The starting design was a 66-residue helical minibinder set against an archaeal dCTP deaminase. Its third helix made most of the contacts, its second lay alongside on a largely hydrophobic patch, and its first reached the target with a single arginine. The structures and binding effects described here are predictions, and none was measured.

Target sequence: MILSGDQIQEYIEQGKIVIEPFDEDLIGPSQIDLRLGDKFRVFKEIELVDPEDRGTIEENTELVETGGGPFTLDSGQLVLAVTKEKVAIPNNLVASIEGRSSIARMGVFIHISSGHVNPGSGSKKPFPVTLEVLNMNPSPVKICPGTRICQLLFYTMDKAVKKGYDEIGGKYRGKLEPSSSLAFQDED

Starting binder sequence: SDAEETEALIRRGEEMAKGMSPHDRRKFLAILEAQRQLAKKLRGPKLRRLRKTTGYFLAIAYIHQQ

In silico complex, binder last:
Amino acid sequence: MILSGDQIQEYIEQGKIVIEPFDEDLIGPSQIDLRLGDKFRVFKEIELVDPEDRGTIEENTELVETGGGPFTLDSGQLVLAVTKEKVAIPNNLVASIEGRSSIARMGVFIHISSGHVNPGSGSKKPFPVTLEVLNMNPSPVKICPGTRICQLLFYTMDKAVKKGYDEIGGKYRGKLEPSSSLAFQDED
Amino acid sequence: SDAEETEALIRRGEEMAKGMSPHDRRKFLAILEAQRQLAKKLRGPKLRRLRKTTGYFLAIAYIHQQ
Repeated sequence: MILSGDQIQEYIEQGKIVIEPFDEDLIGPSQIDLRLGDKFRVFKEIELVDPEDRGTIEENTELVETGGGPFTLDSGQLVLAVTKEKVAIPNNLVASIEGRSSIARMGVFIHISSGHVNPGSGSKKPFPVTLEVLNMNPSPVKICPGTRICQLLFYTMDKAVKKGYDEIGGKYRGKLEPSSSLAFQDED
Repeated sequence: SDAEETEALIRRGEEMAKGMSPHDRRKFLAILEAQRQLAKKLRGPKLRRLRKTTGYFLAIAYIHQQ
């Protein structure tokens, strides 16, 4: 069952869902919008990208912090980004990251694959949501920190998991997939 | 050429999609198709950037499948 906006707010007020910083104006009927942060990882210009080389992402990005200023995403450019908000999900909920139609209409995608957030993610340390922002517009698109870039939906499970994702040493502990976001998550 | 290499990467991505759930596969294939269409509109350095983007896009997807 999906949580209503009122239930999302109740969970946040009870400390069961962590959204930091929290702005109640971001709550909609069945979701909470999350805002774009001001940290980006820009891929280096290398001759050959081997998709199956596990080191390709981690070794070939550079951190760009805009300090709240906009980021210009060139046509065909992919960057890694994070939400302004850090999140934590209780053991009885699964969350889903979804794009927003206003962003999609600009030809911008914010997540390459599943937006699945496992129960208990962030229980040890709330984490910013990692985004894979891709500009498929033939023109450059400006993306601004503070813009509502994605939304988070929450689904109840019949029973809570006994050990949450962070407790079982999940592949990307304390963050959404993928490991390519380690550079954001490893910086305090 | 950058166009031929981009198309080859897209086809490689279509093969990767066979291992995804139906929901993830649909989303992933839609994004690959967007890359294919953009490749038809871009030339020179912009197309070269798209080729590299497609490579990184597949790398991220590969990590997600592990």

On the second helix, the binder's Phe28, Ile31, Ala34 and Leu38 covered the target's Phe109, Ile112, Met136 and Pro138. On the third, the binder's Tyr56 nestled among the target's Phe43, Ile46, Val49, Thr56, Ile57 and Asn60, while Arg49 and Lys52 paired with acidic target residues. Each candidate carried one change to the template, meaning the best design so far, and was compared with it.

The first candidate changed the binder's Lys52 to Phe. The lysine, on the third helix, formed a salt bridge with the target's Glu45 and a hydrogen bond to the backbone of Ile46. Computed binding went down sharply, and the binder could no longer be placed reliably on the target. A phenyl ring has neither a charge nor a hydrogen bond donor, so it presumably could replace neither interaction.

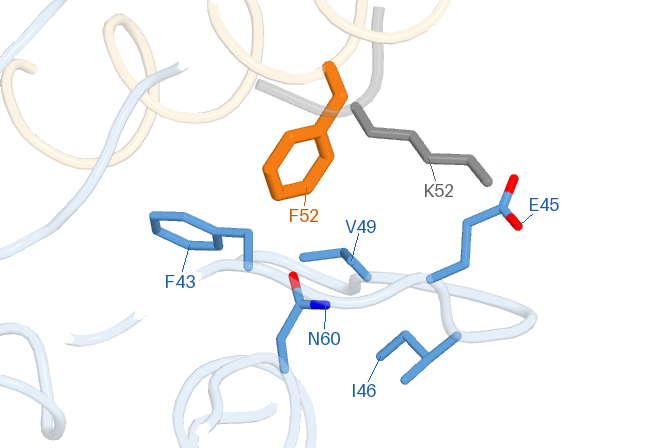
Lys52 to Phe near the target's Glu45 and Ile46, with the old side chain in gray, the new one in orange and target residues in blue. Only one of the repeated predictions is pictured each time, with dashes for its possible hydrogen bonds; the discussion ignores those that don't recur across predictions.

Near the end of the same helix, His64 was changed to Arg. The histidine hydrogen bonded to the target's Ser113 and rested against Glu177 and Pro178. Predicted binding was essentially unchanged. The arginine found a salt bridge with the target's Glu132 and a hydrogen bond to the backbone of Leu176, apparently trading one set of polar contacts for another of similar worth. The template kept its histidine.

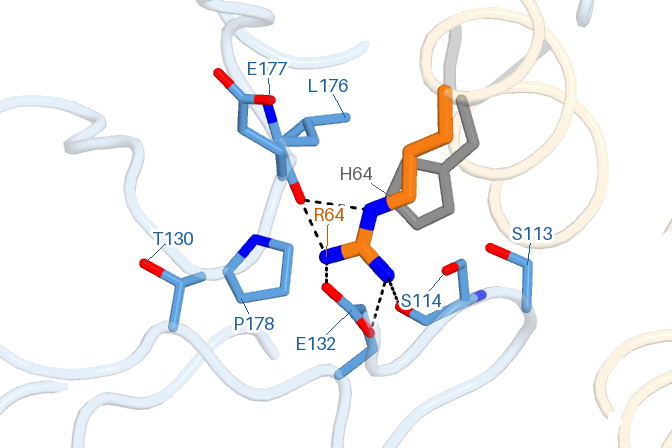
His64 to Arg, with the target's Ser113, Glu132, Leu176 and Glu177.

Next came Ala34 to Val on the second helix, where the alanine's methyl group sat against the target's Phe109 and Met136. This candidate was a far poorer predicted binder, with no dependable docking arrangement. Valine adds just two methyl groups, but they branch close to the backbone. There may be no room for them here, and valine is also less comfortable in a helix.

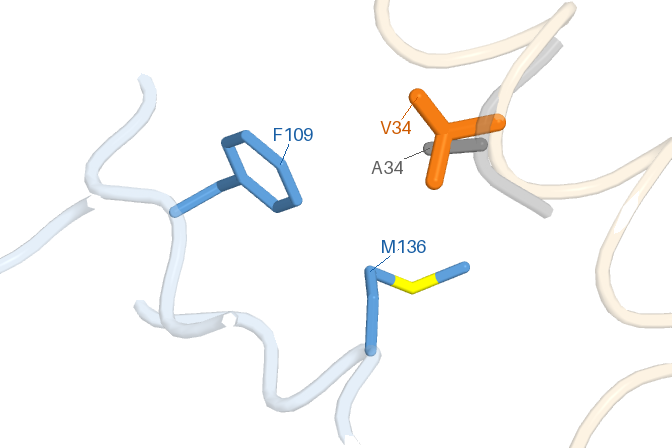
Ala34 to Val beside the target's Phe109 and Met136.

One turn along, the binder's Leu38, which touched the target's Met136 and Pro138, was changed to Val. The change was predicted to destabilize the complex severely. Valine still reached Met136 but not Pro138, and the binder's Ala34 lost both of its contacts. Leucine's particular length and shape probably help seat this part of the helix.

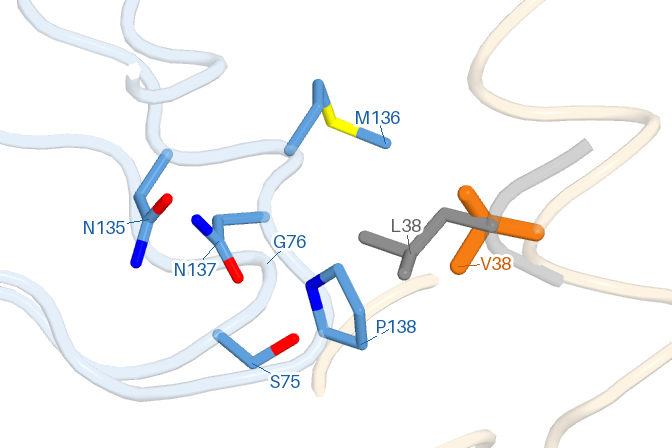
Leu38 to Val, with the target's Met136 and Pro138.

The following candidate changed Lys41 to Pro, late in the second helix, where the lysine only grazed the target's Pro138. It was predicted to bind much worse. The proline made no lasting contact, and the binder's Ala34 and Gln35 came away from the target's Phe109 and Met136, respectively. Proline lacks the backbone hydrogen that a helix needs, so distortion is a likelier cause than the loss of so faint a contact.

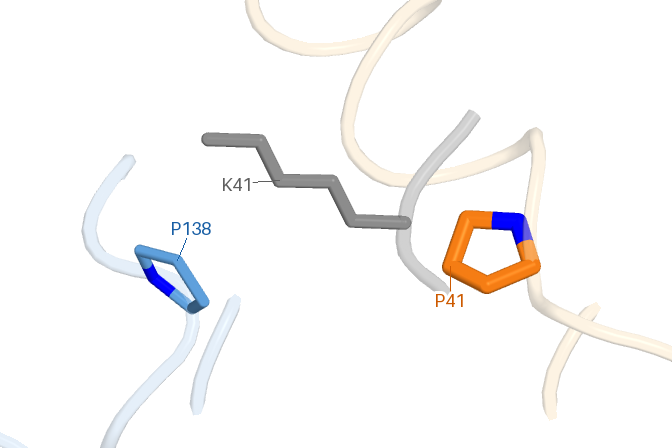
Lys41 to Pro near the target's Pro138.

On the third helix, Leu50 was changed to Gln. The leucine lightly brushed the target's Gly76 and Met136. Computed binding fell steeply. Glutamine kept only the faint touch on Gly76, while the binder's Ala34 lost the target's Phe109 and Leu38 lost Pro138. With effects reaching the neighboring helix, the leucine may have been helping to hold the two helices in position.

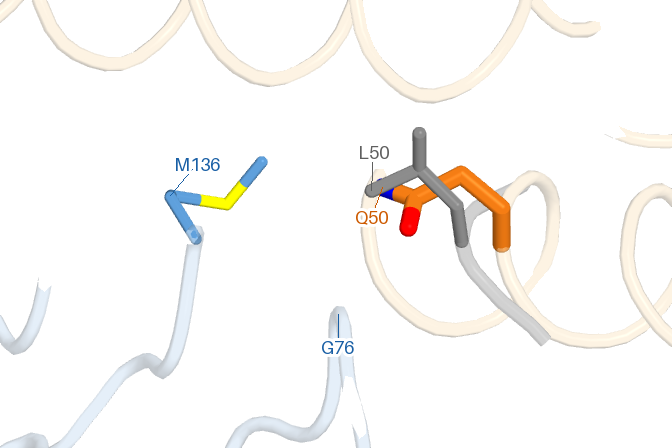
Leu50 to Gln, with the target's Gly76 and Met136.

The same leucine, at the edge of the target's Gly76 and Met136, was then changed to Asn. This too was a much poorer predicted binder. Asparagine had no consistent contact with the target, and on the second helix Ile31 lost the target's Ile112 and Leu38 lost Pro138. A few contacts appeared elsewhere, but the result again suggested a supporting role that a polar amide fills badly.

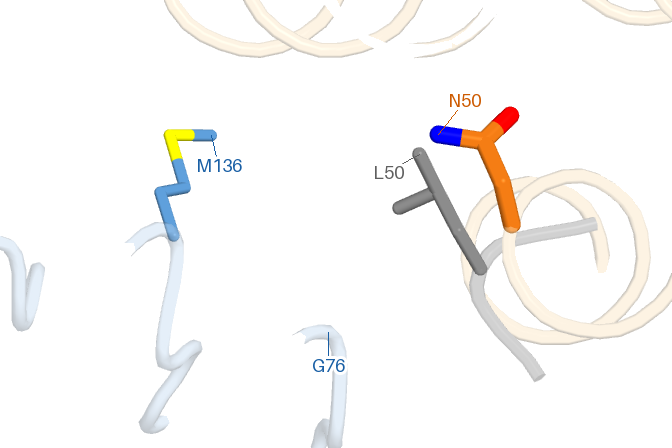
Leu50 to Asn, with the target's Gly76 and Met136.

Another candidate changed Lys52 to Arg, at the position that bonded to the target's Glu45 and the backbone of Ile46. This change was predicted to stabilize the complex. Arginine kept both interactions, added a salt bridge with the target's Glu47 and lay against Glu45, Ile46 and Val49. Next door, the binder's Arg51 gained a hydrogen bond to the backbone of Glu47. Arginine's broad, positively charged tip can serve several partners at once, which likely suits this acidic loop. The candidate became the template.

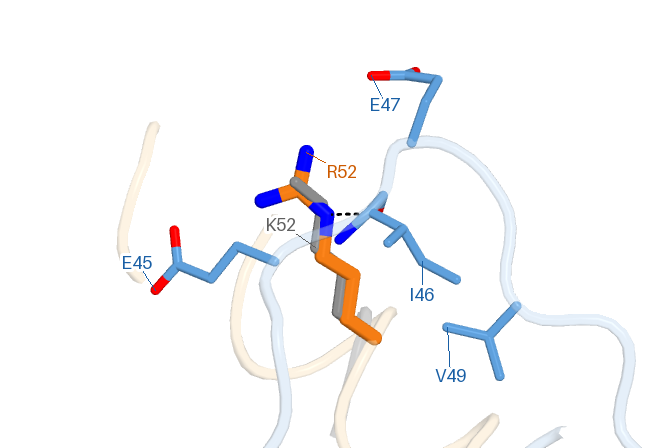
Lys52 to Arg among the target's Glu45, Ile46, Glu47 and Val49.

The adjacent Thr53 was then changed to Arg. The threonine sat against the target's Gly76 and hydrogen bonded to its backbone. The candidate was predicted to bind far worse. The new arginine formed a salt bridge with the target's Asp74 and a hydrogen bond to the backbone of Ser75, but the binder's Arg49 lost its own hold on Asp74. The newcomer seems to have taken over a partner that was already in use, while giving up threonine's close hydrogen bond.

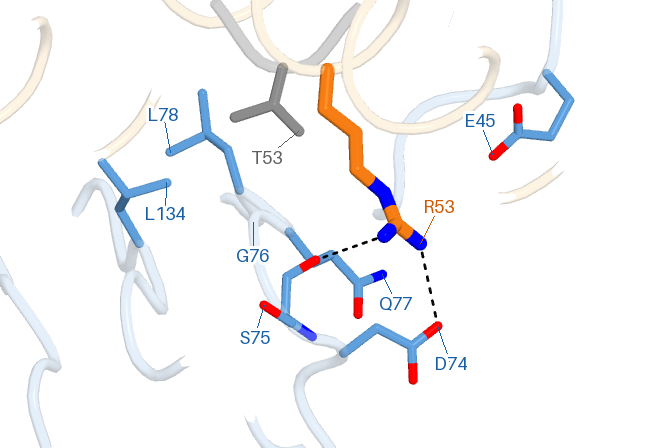
Thr53 to Arg, with the target's Asp74, Ser75, Gly76 and Gln77.

Arg52 to Ser replaced the binder residue that spanned the target's Glu45, Ile46, Glu47 and Val49. Computed binding dropped a long way, and the prediction settled on no trustworthy arrangement. Serine is short and uncharged. Together with the phenylalanine result, this suggested that the position needs both reach and a positive charge.

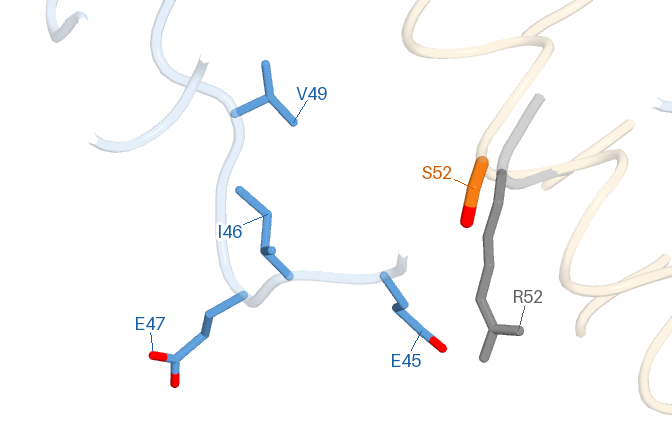
Arg52 to Ser near the target's Glu45, Ile46, Glu47 and Val49.

Back on the second helix, Leu38 was changed to Tyr, over the target's Met136 and Pro138. The change was predicted to destabilize the complex greatly. Yet tyrosine kept both contacts and added hydrogen bonds to the target's Ser75 and the backbone of Asn137. Farther up the helix, the binder's Asp24 lost the target's Ser114 and Lys27 lost His111, which it had touched in this template. Fitting the ring in may have shifted the helix, at a cost the new bonds could not repay.

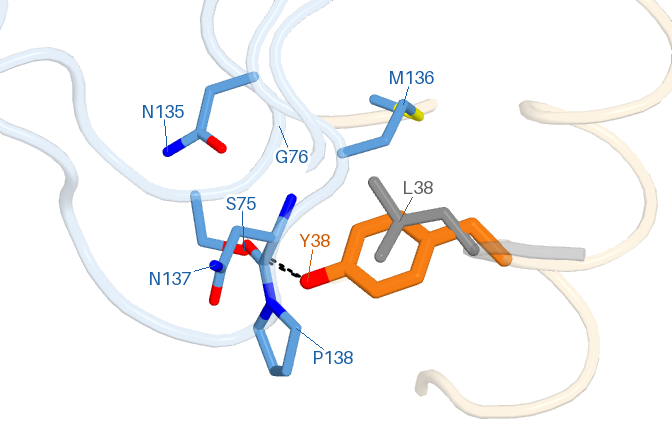
Leu38 to Tyr, with the target's Ser75, Met136, Asn137 and Pro138.

The next change was Ala30 to Glu, at a second-helix position with no stable contact with the target. Computed binding went up. The glutamate itself only skimmed the target's Phe109, so its own contacts do not explain the gain. Nearby, the binder's Asp24 gained a hydrogen bond to the target's Ser114, and Asp24 and Lys27 settled against Ser113, although Lys27 left His111. Glutamate might steady the helix by pairing with the binder's own basic residues. This candidate became the template, carrying both Arg52 and Glu30.

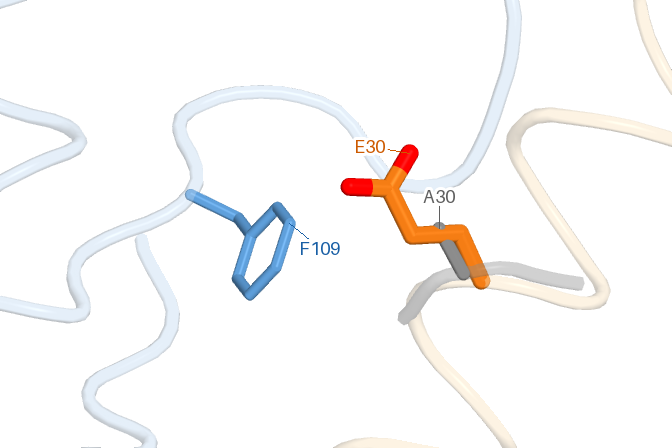
Ala30 to Glu near the target's Phe109.

Leu50 to Pro revisited the binder leucine that just reached the target's Gly76 and Met136. The result was a far poorer predicted binder whose position on the target was uncertain. Like the two amides, proline removed the leucine's presumed support, and it probably disturbed the third helix as well.

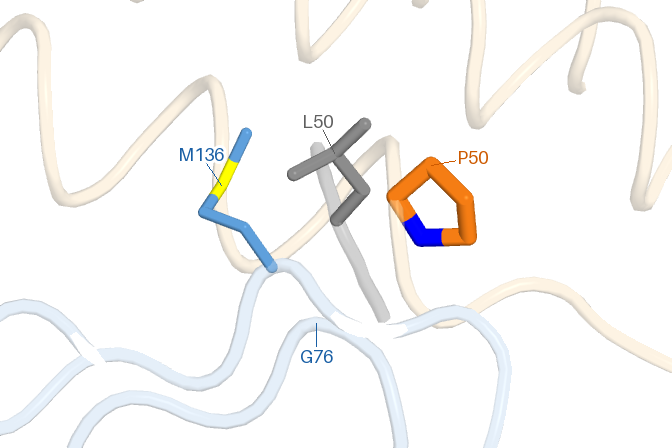
Leu50 to Pro, with the target's Gly76 and Met136.

Leu38, the binder's contact with the target's Met136 and Pro138, was next changed to Trp. The candidate was predicted to bind worse. Tryptophan lay against the target's Gly76, Met136 and Asn137 but missed Pro138, and the binder's Asp24 lost its contacts with Ser113 and Ser114. With one smaller and two larger replacements all faring worse, the site appeared to select for leucine's shape more than for hydrophobic bulk.

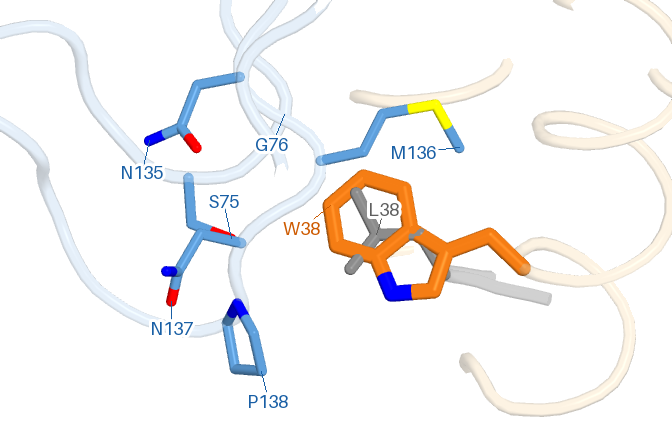
Leu38 to Trp, with the target's Gly76, Met136, Asn137 and Pro138.

Toward the end of the third helix, Tyr62 was changed to Phe. In this template, the tyrosine leaned on the target's Glu52. Computed binding held about level. Phenylalanine made the same contact, suggesting that the hydroxyl group contributed little, and the template stayed as it was.

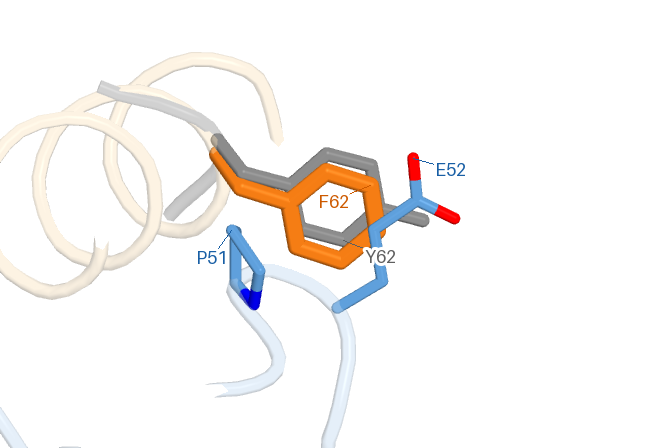
Tyr62 to Phe beside the target's Pro51 and Glu52.

The binder's Arg49 was then changed to Phe. The arginine formed a salt bridge with the target's Asp74, hydrogen bonded to the backbone of Ser75 and touched Gln77. This change was predicted to destabilize the complex. Only the Gln77 contact survived, and the binder's Asp24 also lost its hydrogen bond to the target's Ser114. A nonpolar ring presumably had little to offer a site made of a carboxylate and exposed backbone.

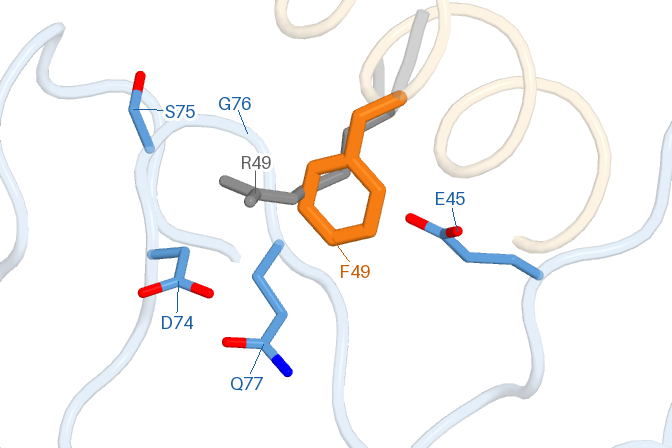
Arg49 to Phe, with the target's Asp74, Ser75 and Gln77.

Tyr62 to Ala removed the whole ring that rested on the target's Glu52. The candidate was predicted to bind about as well as the template. Alanine came only marginally into contact with the target's Arg54, and a few neighboring contacts shifted. The ring therefore seemed dispensable, though removing it brought no gain and the change was not kept.

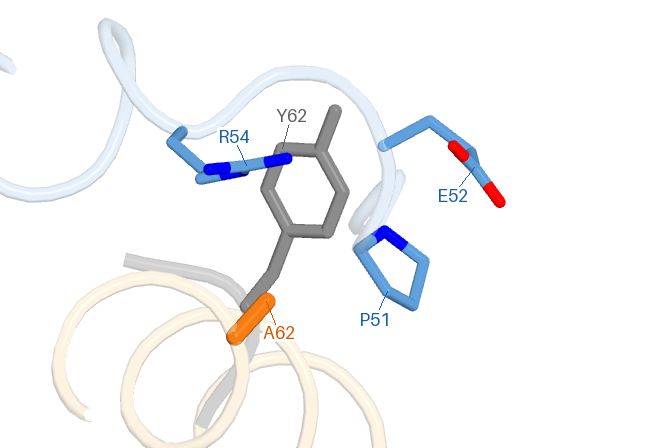
Tyr62 to Ala, with the target's Pro51, Glu52 and Arg54.

The best design overall combined Lys52 to Arg with Ala30 to Glu. It was predicted to bind far better than the starting design, with a confidently modelled interface. In that model, Arg52 kept its bonds to the target's Glu45 and Ile46, although the salt bridge with Glu47 was no longer seen.

Final binder sequence: SDAEETEALIRRGEEMAKGMSPHDRRKFLEILEAQRQLAKKLRGPKLRRLRRTTGYFLAIAYIHQQ

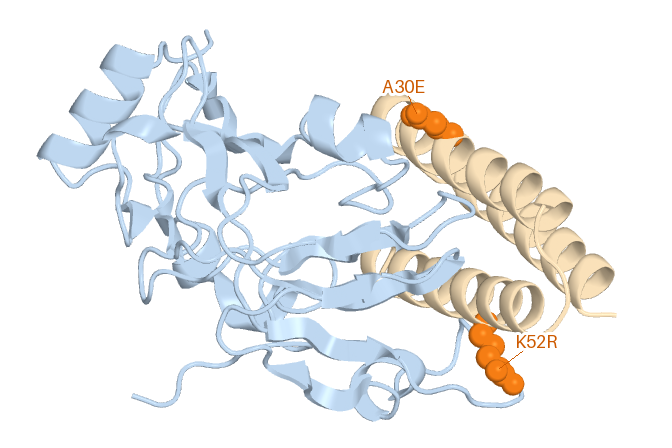
The final complex, with the target in pale blue, the binder in pale orange and the changed side chains, Glu30 and Arg52, as orange spheres.

For this target, the predictions favor long, positive side chains facing two acidic sites: arginine at binder position 52 for the target's Glu45 loop, and arginine at 49 for Asp74. They favor a close fit over the target's Phe109, Met136 and Pro138, with alanine at binder position 34 and leucine at 38. Threonine at 53 suits the target's Gly76, while leucine at 50 and glutamate at 30 appear to help indirectly. The binder's Phe28, Ile31, Tyr56, Phe57 and Ile60 supply much of the remaining hydrophobic interface, though they were never varied. Position 62 tolerated both phenylalanine and alanine, and 64 tolerated arginine.

The predictions argue against proline at binder positions 41 and 50, polar amides at 50, uncharged residues at 49 and 52, and changes of size at 34 and 38. They also discourage an arginine at 53 that competes for the target's Asp74. A new hydrogen bond or salt bridge was no guarantee of better computed binding, especially when established contacts were lost elsewhere.